# Shaping a minibinder against a ParE-like toxin

This site poses a mixed chemical problem: a binder has to cover nonpolar side chains spread over strands and loops while accommodating the charged residues and backbone groups among them. The target was the ParE-like toxin of a type II ParDE toxin-antitoxin system from Actinomycetes, and the starting design was a helical minibinder of 68 residues.

Target sequence: MTEWTWEYVPDAEQVVGNMAPEIKHDVERLAQGLADAAAVRHLGDAPVAESGVSRLFNHAEGRLILWYMEHRHLRLVFVVRVQYWPVTDEW

Starting binder sequence: SSRYSEYLFRRLGREEALDELEDILESSAEDNGMTPEEFAEADSPDAEAFRTFRSFVYSVLEEMEAEQ

Computed backbone of the complex, before any changes:
């Protein structure tokens, strides 16, 4: 393997540093899911002449939107921007 | 340091790192129906994400060059 990992780019402080711990935990869980999905999508890839960074994607789930890229050579997901929609559910 | 910054610093040179950046810019601009020049300065979350990534790459390259 073929296992994929993920990381914040530039770093966690700049991407999610102002978020509550439970929100950061949710982001980390989603980021790992994106890495796992990439691992499945690229399972068994033969060595290719092409490698490098993907186009920019986004993924919205619940109150979070993550912008990310995939680097096939490194088997790595870059999370470069996160948006969170704090919603009051008093209704 | 991150895995990508180590990769830039230890495996890629300036030209290869800029090529990766250009690939992202071109694909992102195309996805948004813009020229690369328009997208790089656009006022949208996609463009902001790209600029964040670009600034990071430039900061790593600057660090590499300072360490002659």
């Amino acid at each position: 393997m073929t296992e994929w990992t993920w990381e914040y780019v530039p770093d966690a402080e700049q991407v999610v540093g102002n978020m509550a711990p439970e929100i950061k935990h949710d982001v980390e869980r989603l980021a790992q899911g994106l890495a796992d999905a990439a691992a499945v999508r690229h399972l068994g890839d033969a060595p290719v002449a092409e490698s490098g960074v993907s186009r920019l994607f986004n993924h919205a789930e619940g109150r979070l939107i993550l912008w990310y890229m995939e680097h096939r050579h490194l088997r790595l997901v870059f999370v470069v921007r996160v948006q969170y929609w704090p919603v009051t559910d008093e209704w | 340091s991150s895995r990508y910054s180590e990769y830039l610093f230890r495996r890629l040179g300036r030209e290869e790192a800029l090529d990766e950046l250009e690939d992202i810019l071109e694909s992102s601009a195309e996805d948004n129906g813009m020229t690369p020049e328009e997208f790089a300065e656009a006022d949208s979350p996609d463009a902001e994400a790209f600029r964040t990534f670009r600034s990071f790459v430039y900061s790593v390259l600057e660090e590499m060059e300072a360490e002659q």

All structures and changes in binding described here were computed, not measured. Each variant was built on the best design so far, called the reference, and compared with it.

## 1. S2A

Binder S2, in the N-terminal loop, hydrogen-bonded to target E7. Alanine was predicted to be advantageous, and this variant became the reference.

A2 lay against target V9 and P10, forming a backbone-to-backbone hydrogen bond with P10. Binder S5 gained a backbone hydrogen bond to target E7, binder Y4 traded target H71 for E7 and L76, and binder R3 lost its bonds to target T5 and L74. The benefit may have come from this wider resettling along the target's strand.

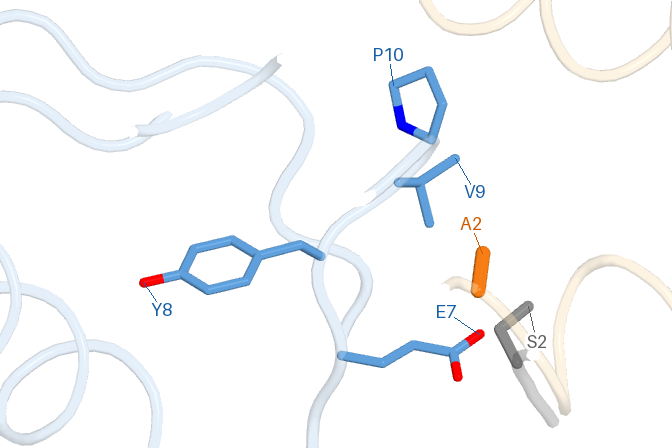
S2A near target E7, Y8, V9 and P10, with the old side chain in gray, the new one in orange and target residues in blue. In every panel, a dashed line is a polar contact in that particular model; the text counts only contacts that most of the models share.

## 2. E48R

In helix 4, binder E48 rested against target R81. Arginine was predicted to destabilize the complex and was not kept. R48 still touched R81, but now two positive charges sat together, making repulsion the likely cause.

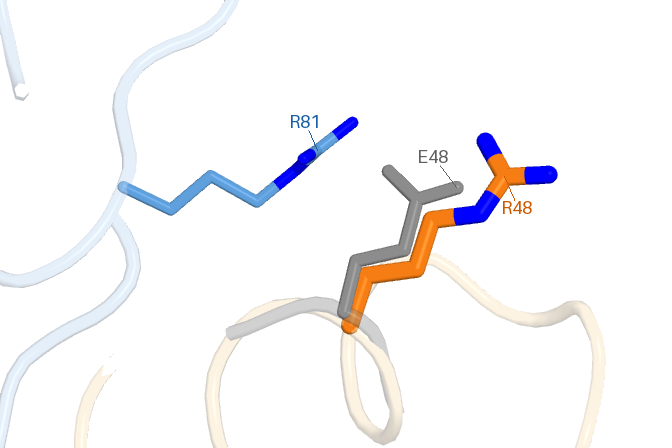
E48R beside target R81.

## 3. I24M

Binder I24, in helix 2, sat against target V53 and M69. With methionine, the modelled interface deteriorated sharply, so isoleucine stayed.

M24 kept target M69 but touched L56 instead of V53, and binder F9 also lost V53. A compact, branched side chain probably fitted this patch better than a longer, flexible one.

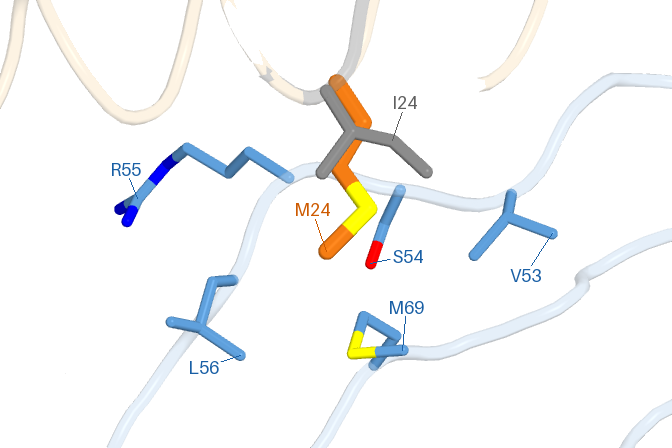
I24M with target V53, S54, R55, L56 and M69.

## 4. S28V

Binder S28, in helix 2, only grazed target L56. Valine brought a large predicted loss and was discarded.

V28 made fuller contact with L56, yet binder F9 and F53 both lost target V53. Even a little added bulk may have shifted the binder enough to disturb packing elsewhere.

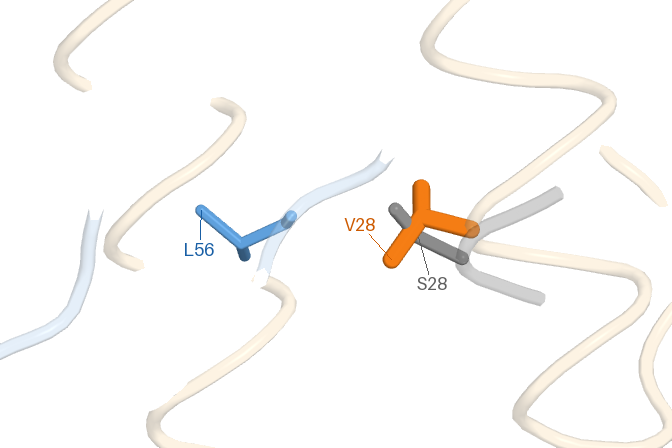
S28V next to target L56.

## 5. E20Y

Binder E20, in helix 2, touched target G52 and hydrogen-bonded to the backbone of V53. Tyrosine was expected to reduce affinity greatly, and the reference stood.

Y20 leaned on target V53 without the hydrogen bond. Binder F9 and I24 lost V53, and binder A49 lost target L56. The carboxylate, a good acceptor for a backbone NH, had probably located this target loop in a way the ring could not.

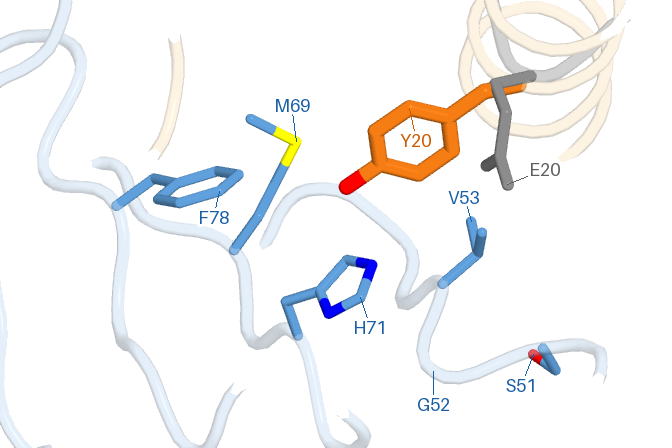
E20Y among target S51, G52, V53, M69, H71 and F78.

## 6. S28W

Tryptophan replaced binder S28, which had only a glancing contact with target L56. The substitution was predicted to be highly damaging and was dropped.

W28 reached target R55, L56 and M69, but binder L8, F9 and I24 lost target H71, V53 and M69, respectively. The indole seemed to gain its contacts at the expense of other binder residues.

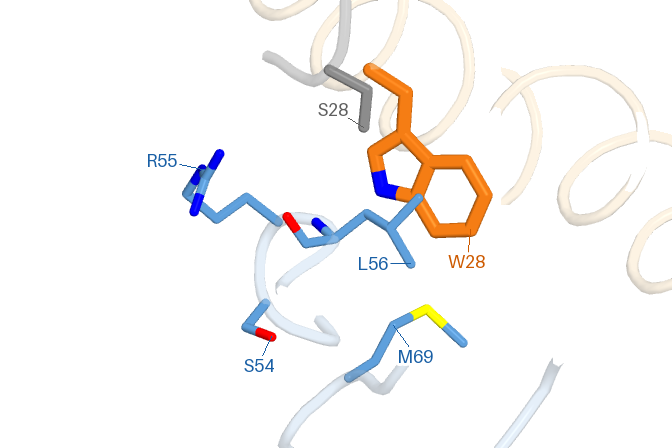
S28W with target S54, R55, L56 and M69.

## 7. D31Q

Binder D31, in helix 2, lay against target R55 and formed a salt bridge with it. Glutamine was expected to enhance affinity, and it joined S2A in the reference.

Q31 stayed against R55, with a hydrogen bond replacing the salt bridge. Binder R3 gained a bond to the backbone of target P10 and binder P45 met target R81, while binder L8 and F9 lost target H71 and V53. Glutamine's extra reach may have suited the spacing, and salt bridges open to water often contribute little.

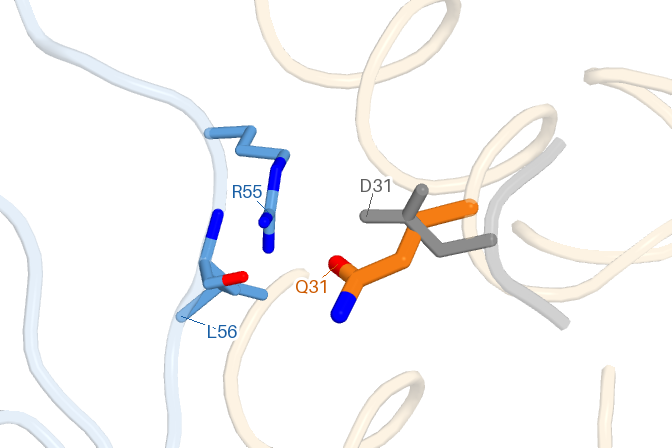
D31Q beside target R55 and L56.

## 8. F56V

Binder F56, in helix 4, covered target V9 and P10. Valine was predicted to destabilize the complex severely and was rejected.

The variant could not be placed reliably on the target, so its contacts were unknown. Valine was presumably too short to cover the surface that the ring had reached.

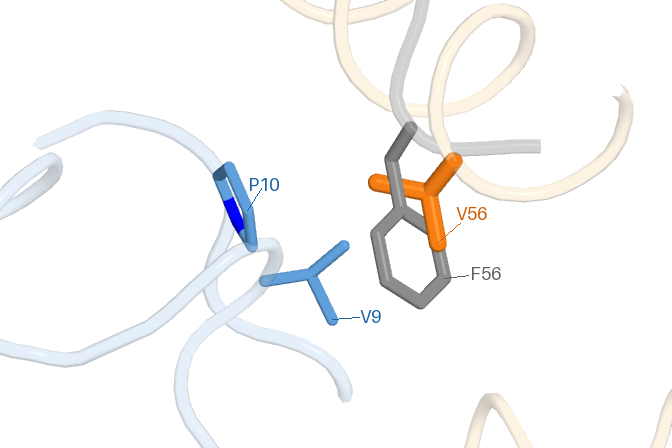
F56V with target V9 and P10.

## 9. D23E

Binder D23, in helix 2, had no consistent contact with the target. Glutamate was predicted to be tolerated without benefit, so the reference was unchanged. E23 found no lasting partner either, which probably explains the indifference, although binder L8 regained target H71.

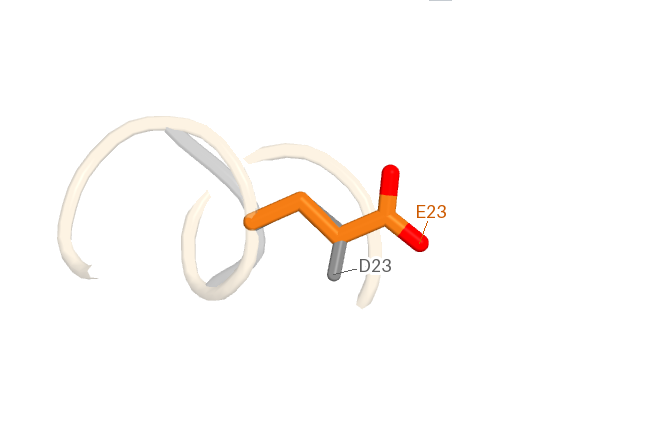
D23E, with no target residue near enough to be drawn.

## 10. S28W

In the reference carrying Q31, binder S28 hydrogen-bonded to the backbone of target L56. Tryptophan gave a large predicted loss, and serine was retained.

W28 bonded to the backbone of target S54 and pressed against R55, L56 and M69. Binder Q31 moved its hydrogen bond from target R55 to the L56 backbone, and binder A49 lost target L56 and W67. The ring apparently disturbed the seating of helix 4.

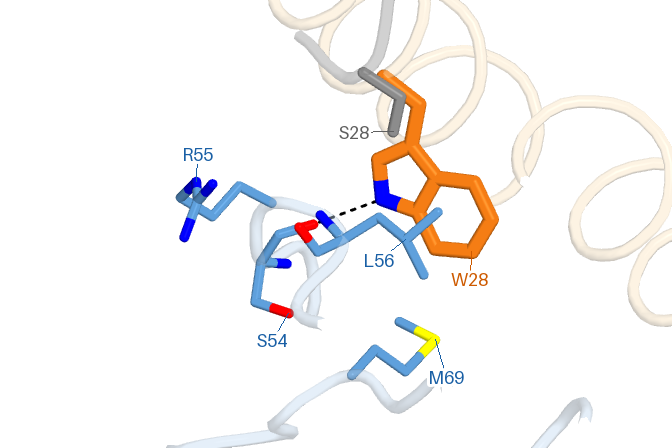
S28W alongside target S54, R55, L56 and M69.

## 11. F56R

Arginine replaced binder F56, the ring lying over target V9 and P10. This was expected to reduce affinity drastically and was not carried forward.

No dependable bound arrangement emerged. Arginine has the length that valine lacks, so the two results together suggest that this patch needed both reach and nonpolar surface.

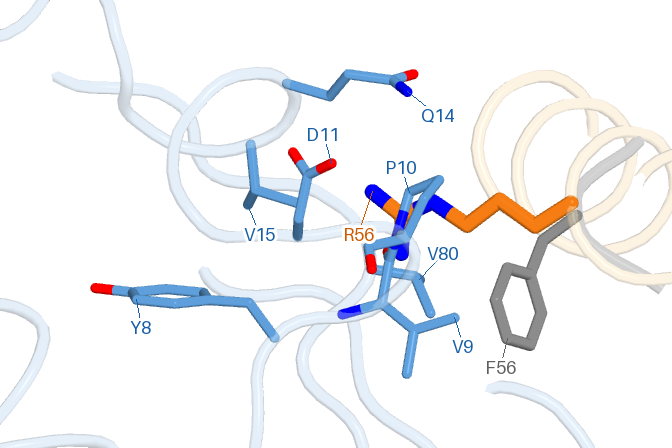
F56R laid onto the reference's pose, near target Y8, V9, P10, D11 and V80.

## 12. A2P

In the current reference's model, binder A2 only brushed target E7. Proline left predicted binding about the same, and alanine stayed.

P2 was just as peripheral, while binder F9 regained target V53. A loop position so near the chain's end could probably absorb proline's backbone restriction.

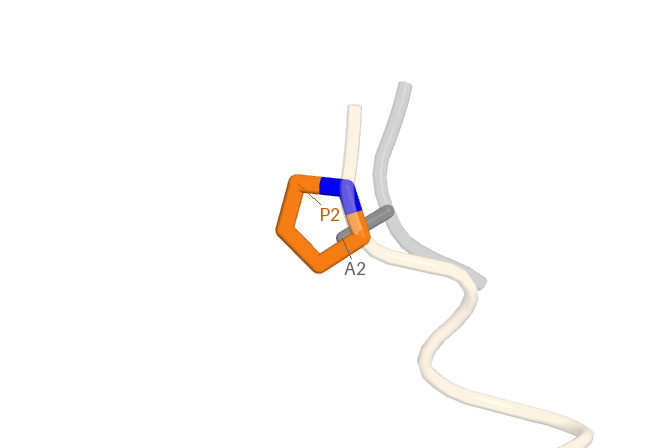
A2P, with no target residue close enough to show.

## 13. Y4N

Binder Y4, in helix 1, made a backbone hydrogen bond to target E7 and touched L76. The modelled interface deteriorated with asparagine, which was not kept.

N4 preserved both contacts and added a hydrogen bond to E7, but binder R3 lost its bond to target P10 and binder F53 lost target V53. A small polar amide was probably a poorer partner for L76, and the new bond evidently did not compensate.

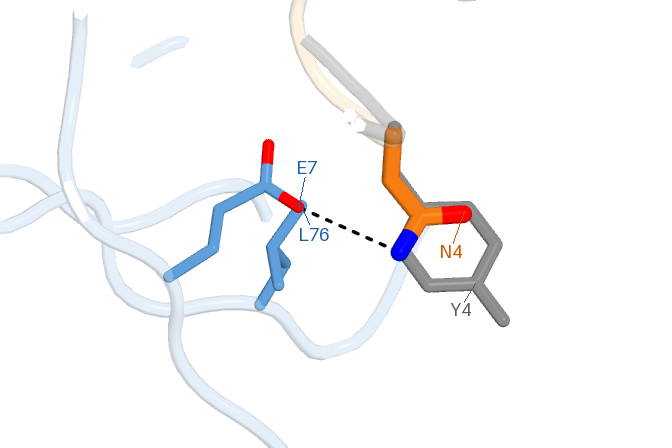
Y4N beside target E7 and L76.

## 14. F53D

Binder F53, in helix 4, nestled among target V9, V53 and M69. Aspartate was predicted to be severely damaging and was discarded.

The modelling gave no trustworthy placement for this variant. Removing the ring and putting a carboxylate among nonpolar groups would likely cost both packing and the energy of stripping water from a charge.

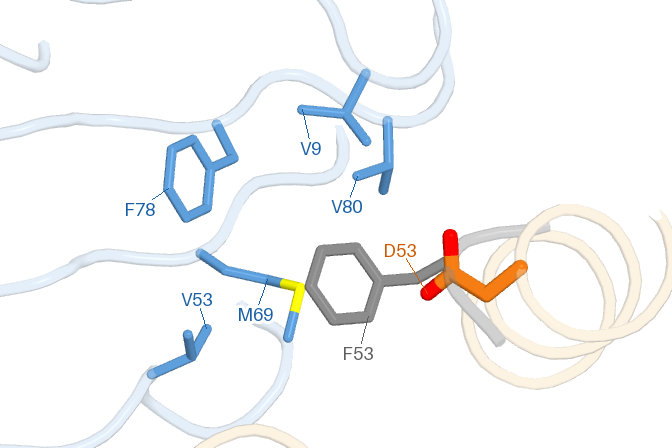
F53D laid onto the reference's pose, with target V9, V53, M69, F78 and V80.

## 15. Y4I

Isoleucine replaced binder Y4, which touched target L76 and made a backbone hydrogen bond to E7. The substitution was predicted to be tolerated, with no clear gain, so tyrosine remained.

I4 kept both interactions. Taken with Y4N, this suggested that nonpolar bulk mattered here more than the aromatic ring or its hydroxyl.

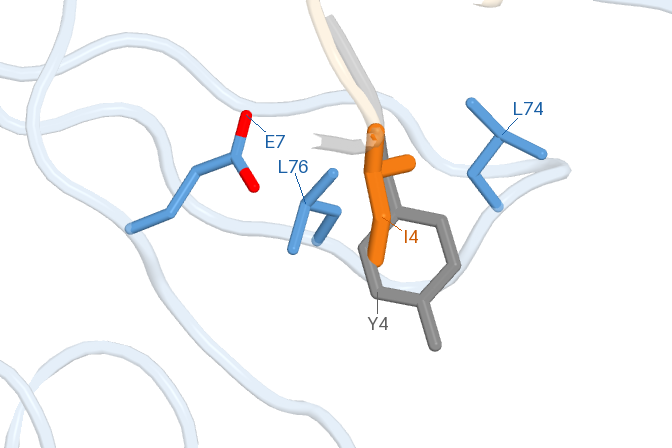
Y4I near target E7, L74 and L76.

## 16. D46T

Binder D46, in helix 4, hydrogen-bonded to target W67. With threonine the modelled interface improved, and the variant became the reference.

T46 retained a hydrogen bond to W67 and added packing against target L56 and W67. Binder L8 regained target H71, although binder R3 and Q31 lost their hydrogen bonds to target P10 and R55. Threonine probably suited this mixed surface by offering a hydroxyl for the indole NH and a methyl for the nonpolar groups.

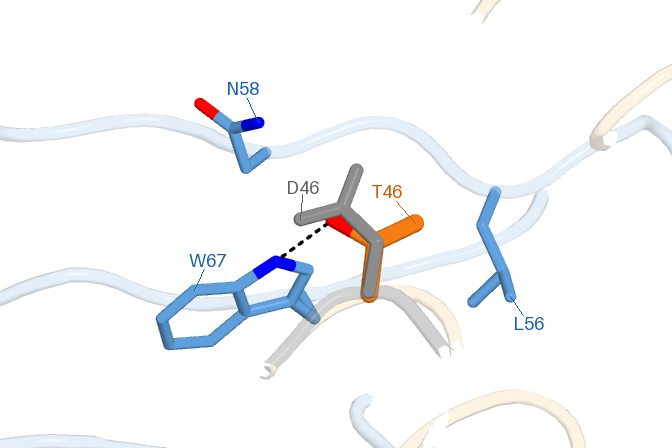
D46T with target L56, N58 and W67.

## 17. S28W

With T46 in place, binder S28 still hydrogen-bonded to the backbone of target L56. Tryptophan was predicted to destabilize the complex greatly, and the reference stood.

This time no reliable bound structure was obtained, so contacts could not explain the result. Crowding remained the likeliest reading, consistent with valine and both earlier tryptophan variants.

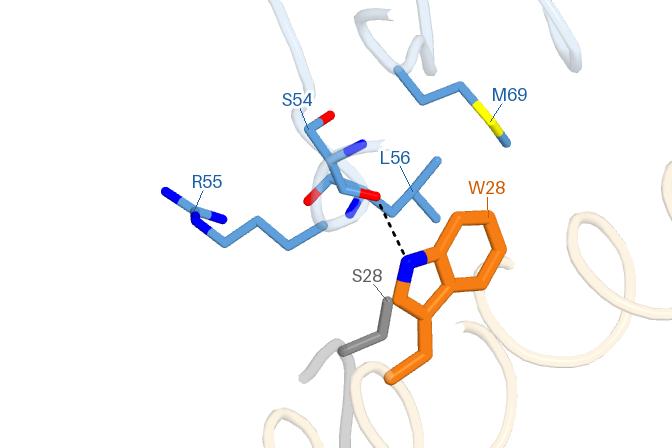
S28W near target S54, R55, L56 and M69.

## 18. E48D

Binder E48 lay against target R81 and formed a salt bridge with it. Aspartate was predicted to be roughly neutral and was not adopted.

D48 kept the salt bridge without the packing. Together with E48R, this suggested that charge mattered more than length.

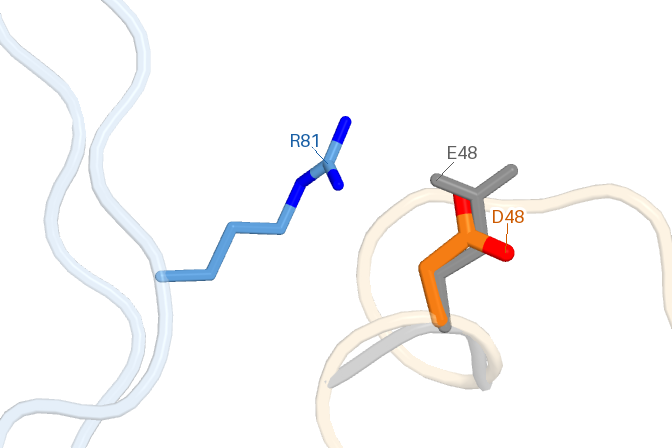
E48D beside target R81.

## The final design and what this target wants

The best design was variant 16, carrying S2A, D31Q and D46T. It showed a large predicted gain over the start, and its interface was modelled with confidence.

Final binder sequence: SARYSEYLFRRLGREEALDELEDILESSAEQNGMTPEEFAEADSPTAEAFRTFRSFVYSVLEEMEAEQ

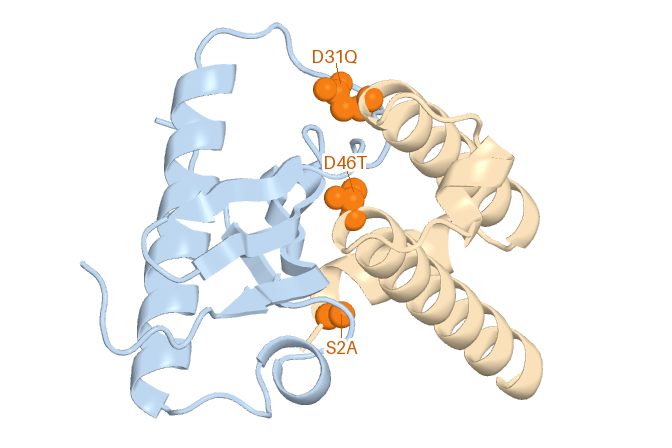
The whole final complex, with the target in pale blue, the binder in pale orange and the side chains that differ from the start as orange spheres.

The predictions favored a closely fitted nonpolar center: binder F53 against target V9, V53, M69 and V80, binder F56 over target V9 and P10, and branched binder I24 against target V53 and M69. Binder position 4 accepted tyrosine or isoleucine beside target L76, while the backbone of binder residues 3 to 5 hydrogen-bonded to target E7.

Around that center, they favored binder E20 and the small S28 for bonding to the target backbone at V53 and L56. Glutamine at binder position 31 suited target R55, threonine at 46 suited target L56 and W67, and either acidic residue at 48 suited target R81. Alanine and proline served about equally at binder position 2, as did aspartate and glutamate at 23.

The predictions argued against small or charged replacements for the interface phenylalanines, tyrosine at binder position 20, methionine at 24, added bulk at 28, a small polar residue at 4 and positive charge facing target R81. Above all, they warned against judging a side chain by its own new contacts, since those often came at the cost of packing elsewhere.